The starting design is a nanobody that sits against a bacterial phosphoesterase, holding it mainly with the CDR2 and CDR3 loops. Structures and outcomes here are all computed by a model, and none is measured. Numbering runs sequentially along each chain.

Target: MSAEEPRTARIGVISDTHGHLGAEALEALAGVDHIIHAGDIGNPSILMELEAIAPVTAVLGNGDSALAVFGLRAVERVVVAGIRFLVVHIPADVVRRQDVDVIVVGHTHRPQVRRDDGVLYVNPGSPSRSRGDGHTIALIDIVDGRADARIVPLDRA

Starting nanobody: QVQLVESGGGVVQTGDSLMLSCTVSGHISSRAAMGWFRQTPRKQREFVAAISSRGIVTIYGNSVKGRFTVSRDNAKNMVYLRMNSLKPEDTAVYFCAVEENAFRLNRDPEAYDYWGQGTQVTVSS

In silico complex, binder last:
């Protein structure tokens, strides 16, 4: 156990904002304990908006080279409430590791949640650029060493 | 205004464990993140670990992943680094540091606003 106290957390998961972040995404992220951005952020104002909600872990997407000056990396490994995360933008770049509980990716703009061989895979889709699956984010709830994810649609009639 | 004091360093053998402590005094932001760095003579500071303000998010340097654990006790204004399976290459002066307005955990020492004086850890073969 790397963290001393918390075994419960809610994590907002977002990707492929491409410089646009609407009120519905911000509302859906309200109250989370941490935010993961899986790349193609677009510009630094996105990070500032997300950081107003919660601390942010972010990776560079294929369009984000100018954001490297903020110390962002192409791959991040973080531990949140005892759960080990691997974050990388492009799904094909995932290198499977024995010490990973959750893999977060983006790039495709197509939301997906699945569990393979005990590893939870999450692609939150995009809150701003749909490719046929609507505008989405994801939420991950961690309770007593178990992480579960859901896709949150942002489109309303 | 902010002062950090590391303690718990010393001489140990390869394979031993050691716990470093960092006492933080003065006022820091409720969003402040804490980092541990280490330095050997003639080298740049190496990132060891960082922990978020609420203690729920941690990151580690590649050379210490799986062996070191960072934690914090905000009620006591303390930050800890538990070092297991120590190797001679872990020999260094260890510094704790504060990034007062952290919006993310940062590996770059230039992002940190306040630094401790350091504590020596020496690992004998």
């Amino acid at each position: 156990m790397s963290a001393e106290e918390p075994r419960t957390a809610r994590i907002g998961v977002i990707s492929d904002t491409h410089g646009h972040l609407g009120a519905e995404a911000l509302e859906a992220l309200a109250g989370v304990d941490h935010i993961i951005h899986a790349g193609d952020i677009g510009n630094p104002s996105i990070l500032m908006e997300l950081e107003a909600i919660a601390p942010v872990t972010a990776v560079l997407g294929n369009g984000d080279s100018a954001l490297a000056v903020f110390g962002l990396r192409a791959v991040e490994r973080v531990v949140v409430a005892g759960i080990r995360f691997l974050v990388v933008h492009i799904p094909a770049d995932v290198v499977r590791r024995q010490d990973v509980d959750v893999i977060v990716v983006g790039h495709t703009h197509r939301p997906q949640v699945r569990r393979d061989d005990g590893v939870l895979y999450v692609n939150p889709g995009s809150p701003s650029r749909s490719r046929g699956d609507g505008h989405t984010i994801a939420l991950i709830d961690i309770v007593d060493g178990r992480a579960d994810a859901r896709i949150v649609p942002l489109d309303r009639a | 205004q902010v002062q950090l004091v590391e303690s718990g360093g010393g001489v140990v053998q390869t394979g031993d464990s050691l716990m470093l402590s960092c006492t933080v005094s003065g006022h820091i932001s409720s969003r402040a993140a804490m980092g541990w760095f280490r330095q050997t003579p003639r080298k740049q500071r190496e990132f060891v670990a960082a922990i978020s303000s609420r203690g729920i998010v941690t990151i580690y340097g590649n050379s210490v992943k799986g062996r070191f654990t960072v934690s914090r006790d905000n009620a006591k204004n303390m930050v800890y680094l538990r070092m297991n399976s120590l190797k001679p290459e872990d020999t260094a002066v260890y510094f704790c540091a504060v990034e007062e307005n952290a919006f993310r955990l940062n590996r770059d020492p230039e992002a940190y606003d306040y630094w401790g004086q350091g504590t020596q850890v020496t690992v004998s073969s």

CDR2 lies along a target strand, making backbone hydrogen bonds to Val79 and the adjoining Ala81. CDR3 reaches the target's helical Glu51, loop residue Phe70 and strand residue Glu76. Every edit is to the nanobody, and each mutant is compared with the baseline, the best design so far.

The first mutant combines Ile56Leu and Thr58Ser in CDR2 with Arg104Ile in CDR3. Ile56 touches the target's Asp33, while Ile56, Thr58 and Arg104 hydrogen-bond to its backbone at Ala81, Val79 and Phe70, respectively. The variant shows improved predicted binding and becomes the baseline.

Both CDR2 backbone bonds survive. Leu56 adds contact with the target's Pro6, Val80 and Ala81, and Ile104 trades the Phe70 bond for packing against Gly71 and Leu72. The nanobody's Tyr60 and Phe103 gain contacts, though Arg31 and Phe103 lose hydrogen bonds to the target's backbone. Broader nonpolar packing may explain the gain, but no single edit can be credited.

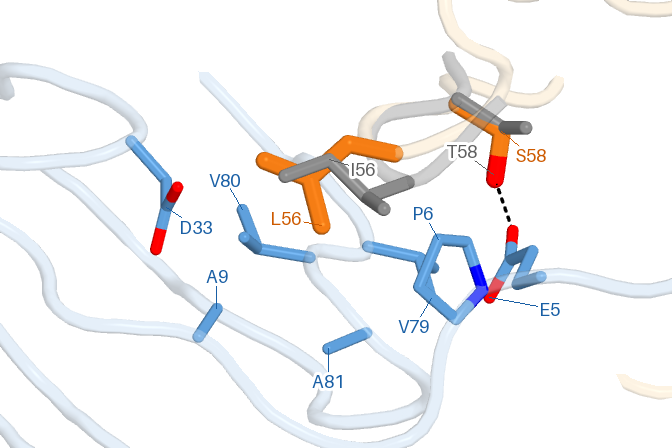
Ile56Leu and Thr58Ser near the target's Pro6, Asp33 and Val79, with old side chains gray, new ones orange and target residues blue. Only one of the repeated predictions is pictured each time, with dashes for its possible hydrogen bonds; some don't hold up in repeat predictions, and the text doesn't count them.

Ser58Thr restores the original residue where serine's backbone bonds to the target's Val79. This greatly weakens predicted binding, and the model finds no convincing pose. Threonine made the same bond in the starting design, so its extra methyl may matter only alongside the other edits.

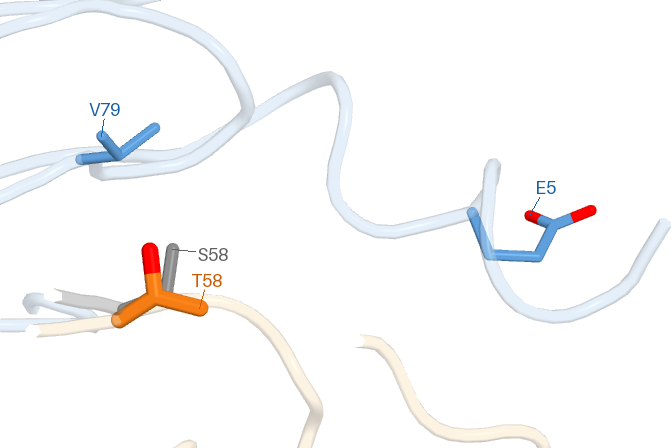
Ser58Thr beside the target's Glu5 and Val79.

Leu56Lys replaces the leucine nestled among the target's Pro6, Asp33, Val80 and Ala81. Predicted binding drops sharply, with no reliable placement. Lysine could in principle pair with Asp33, but its charge probably suits this largely nonpolar patch poorly.

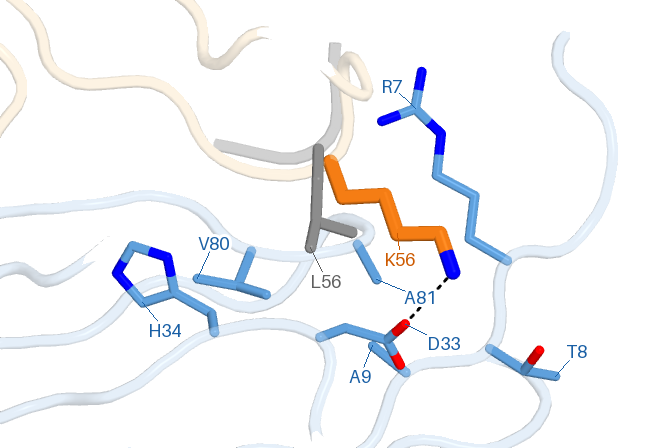
Leu56Lys near the target's Asp33, Val80 and Ala81.

Arg31Lys and Ile59Phe come together. In the baseline, CDR1's Arg31 forms a salt bridge with the target's Glu51, and CDR2's Ile59 rests on its Val78. The variant shows much lower predicted binding and an uncertain pose. Either lysine's shorter reach or phenylalanine's bulk could be responsible.

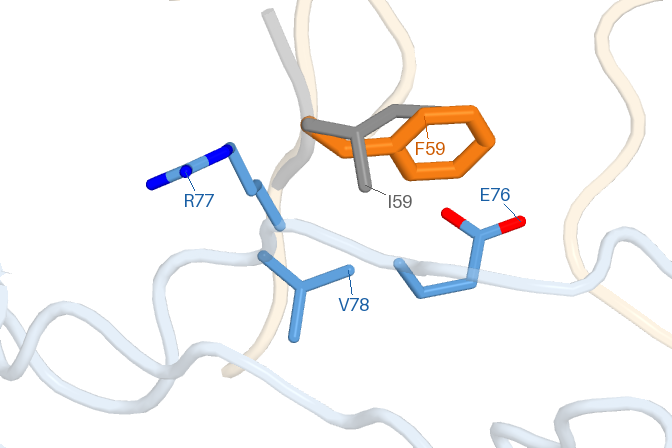
Ile59Phe beside the target's Glu76, Arg77 and Val78.

Leu56Tyr with Ile59Leu alters the CDR2 side chains touching the target's Val80 and Val78. The pair severely weakens modelled binding, leaving no trustworthy complex. Tyrosine's ring may fit badly, though the reshaped side chain at 59 could also contribute.

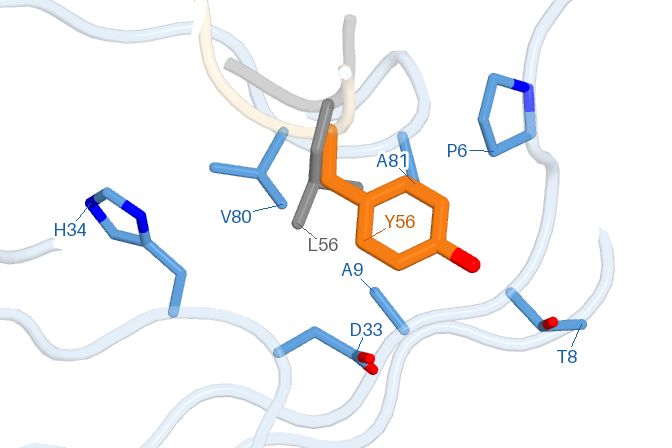
Leu56Tyr near the target's Pro6, Asp33 and Val80.

Arg31His joins Leu56Lys, changing the partner of the target's Glu51 and the leucine against its Val80. Expected binding falls steeply, without a dependable pose. Leu56Lys does this alone, so we learn little about histidine.

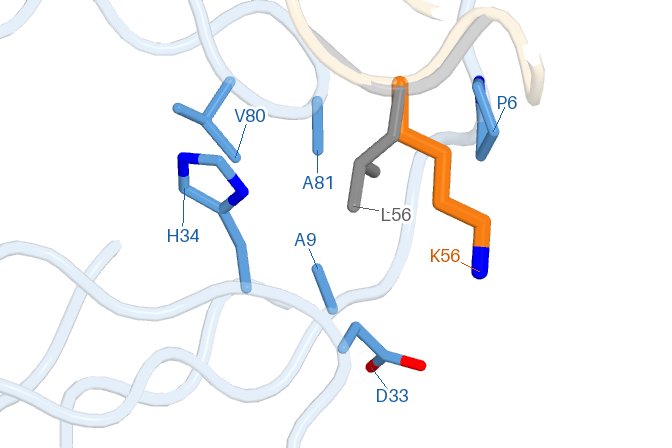
Leu56Lys, laid onto the baseline's pose, near the target's Asp33 and Val80.

Val57Pro edits a CDR2 residue that leans on the target's His34 and Val80. The variant shows greatly reduced predicted binding, and its position is unresolved. Proline restricts the backbone and may distort a stretch whose neighbors on both sides hydrogen-bond to the target.

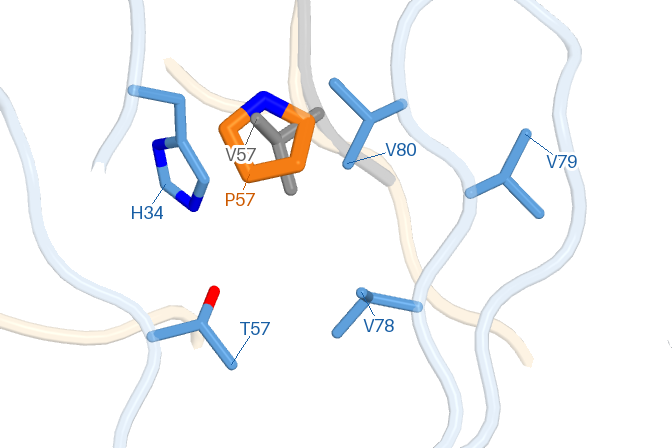
Val57Pro, overlaid on the baseline's pose, near the target's His34 and Val80.

Phe103Arg swaps out the CDR3 ring touching the target's Leu47 and Glu51. This leaves predicted binding about as it is, and the baseline stays. Arg103 gives up Leu47 but forms a salt bridge with Glu51, while the nanobody's Arg31 loses its own bridge there and Ile104 leaves the target's Gly71. The gains and losses plausibly cancel.

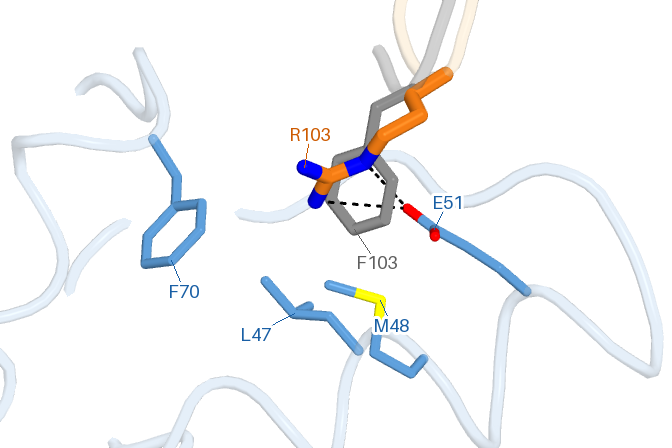
Phe103Arg beside the target's Leu47 and Glu51.

Ser58Thr returns with Phe103Val, editing the residue bonded to the target's Val79 and the ring against its Leu47 and Glu51. Modelled binding drops heavily, with no credible pose. Ser58Thr alone is enough for that, so valine's effect remains unknown.

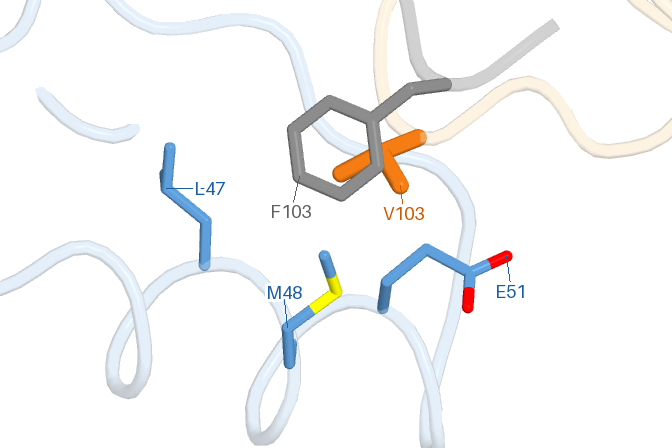
Phe103Val near the target's Leu47, Met48 and Glu51.

Phe103Asp puts an acid in place of that same ring beside the target's Leu47 and Glu51. The variant shows far weaker predicted binding and cannot be placed with confidence. Repulsion from Glu51 is a likely cause, since positively charged arginine is tolerated here.

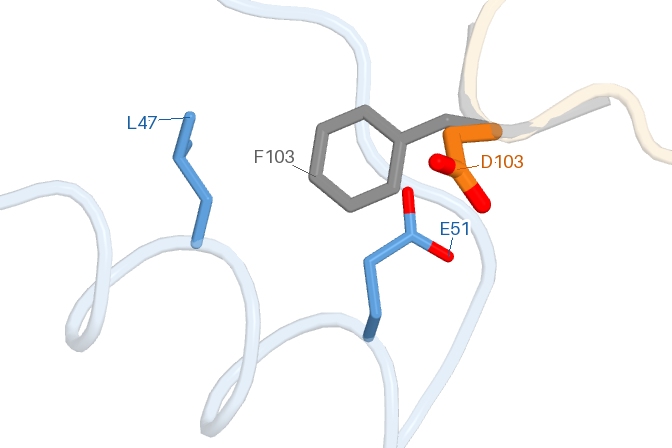
Phe103Asp facing the target's Leu47 and Glu51.

Leu56Val, Ile104Val and Arg107Phe arrive together. Leu56 touches the patch around the target's Val80, and Ile104 its Gly71 and Leu72. CDR3's Arg107 lies against the target's like-charged Arg73 and forms a salt bridge with Glu76. The trio greatly weakens expected binding, and no clear pose emerges. Shorter side chains and removal of the bridging charge are both plausible causes.

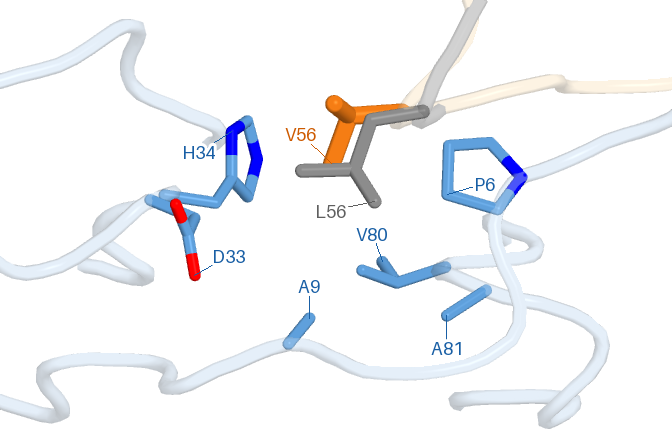
Leu56Val, laid onto the baseline's pose, near the target's Pro6, Asp33 and Val80.

Leu56His changes only the leucine contacting the target's Pro6, Asp33, Val80 and Ala81. Predicted binding plunges, and the pose is unreliable. A flat, polar ring probably cannot reproduce the packing of leucine or isoleucine.

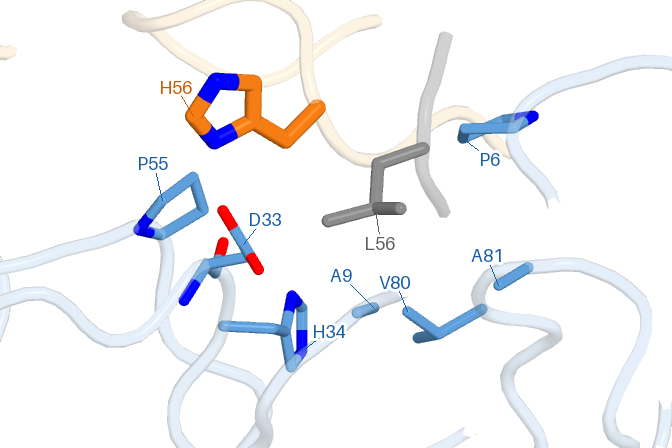
Leu56His near the target's Pro6, Asp33 and Val80.

Leu56Ser and Ser58Asp edit the residues whose backbones bond to the target's Ala81 and Val79. The variant shows much poorer predicted binding, with no settled pose. Serine offers little nonpolar surface and aspartate adds charge at the strand pairing, so either may be costly.

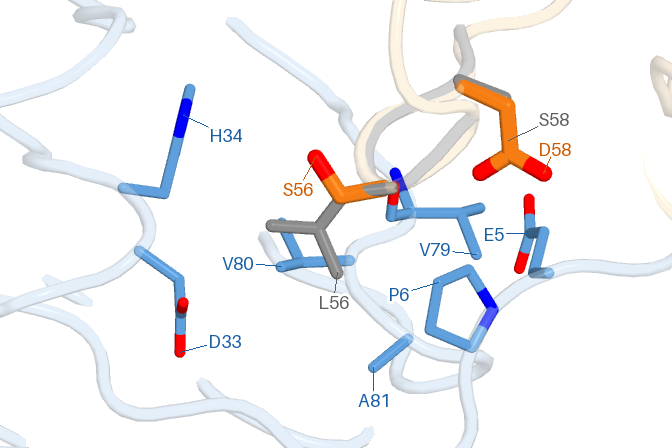
Leu56Ser and Ser58Asp, overlaid on the baseline's pose, near the target's Glu5, Asp33 and Val79.

Phe103Tyr adds a hydroxyl to the ring touching the target's Leu47 and Glu51. This weakens modelled binding. Tyr103 still meets Glu51 but loses Leu47, and unlike arginine it gains no salt bridge, which may explain the difference.

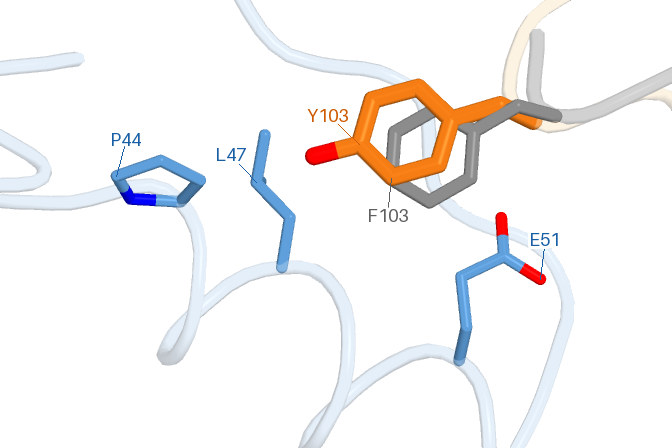
Phe103Tyr near the target's Pro44, Leu47 and Glu51.

Arg54Asn shortens a CDR2 residue that, in the baseline, hydrogen-bonds to the backbone of the target's Asp33. Predicted binding rises, making this the new baseline. Asn54 keeps the bond, the nanobody's Val57 gains contact with the target's Val78, and Leu56 loses Pro6. A less flexible side chain may make the bond more cheaply, but the contacts do not clearly explain the gain.

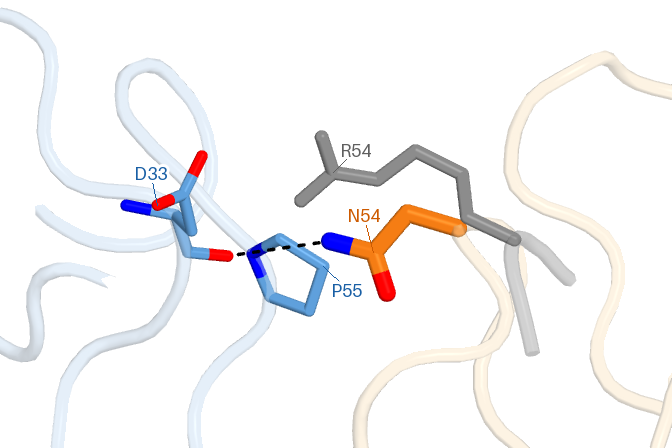
Arg54Asn beside the target's Asp33 and Pro55.

Phe103Pro and Ile104Arg edit neighbors in CDR3. In this baseline, Phe103 touches the target's Leu47 and Phe70, and Ile104 its Gly71 and Leu72. The variant shows greatly improved predicted binding and is carried forward.

Pro103 rests against the target's Glu51 and makes a backbone hydrogen bond with its Val56. Arg104 lies along the target's Glu51, Val56 and Leu72, forming a salt bridge with Glu51 and a hydrogen bond to Phe70's backbone. The nanobody's Val57 loses its Val78 contact. The starting design also had Arg104, without that bridge, so proline may shape the loop to aim it, though neither edit is isolated.

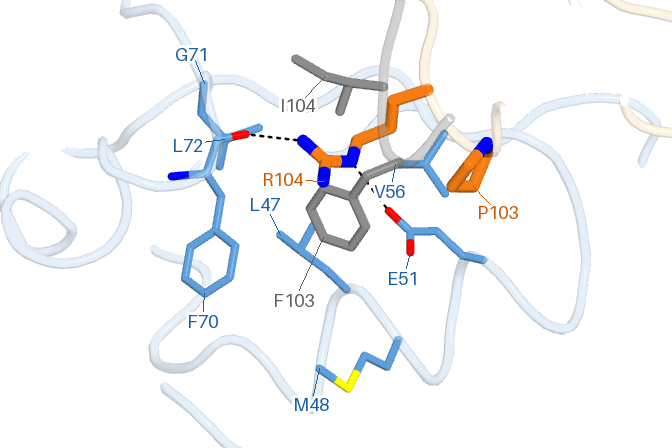
Phe103Pro and Ile104Arg near the target's Glu51, Val56, Phe70 and Leu72.

This mutant is the best overall, with a confidently modelled interface and far better predicted binding than the start. It carries Arg54Asn, Ile56Leu, Thr58Ser and Phe103Pro, with arginine restored at 104.

Final nanobody: QVQLVESGGGVVQTGDSLMLSCTVSGHISSRAAMGWFRQTPRKQREFVAAISSNGLVSIYGNSVKGRFTVSRDNAKNMVYLRMNSLKPEDTAVYFCAVEENAPRLNRDPEAYDYWGQGTQVTVSS

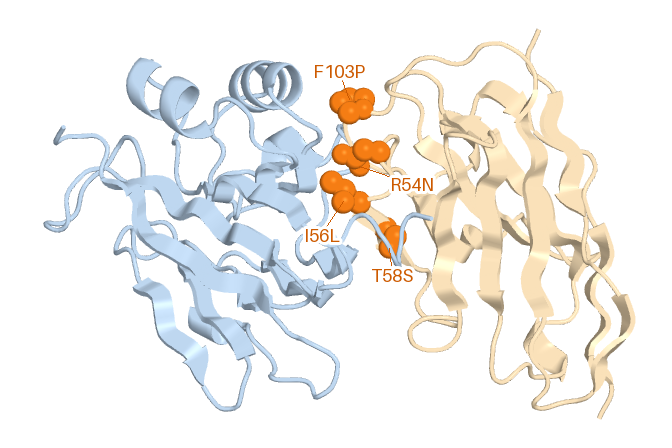
The whole final complex, with the target pale blue, the nanobody pale orange and side chains that differ from the start as orange spheres.

Against this target, the predictions favor a CDR2 that pairs its backbone with the target's Val79 and Ala81. On the nanobody, that goes with asparagine at 54, aliphatic leucine at 56, valine at 57 and small serine at 58, while Ile59 and framework Tyr60 cover the target's Val78 and Val79. In CDR3 they favor Pro103 together with Arg104, whose long, positive side chain reaches the target's Glu51 and Phe70. Arg107 retains its bridge to the target's Glu76, though it is never tested alone. The predictions argue against lysine or histidine at nanobody position 56, proline at 57, threonine at 58 in the edited background, and aspartate or, less strongly, tyrosine at 103.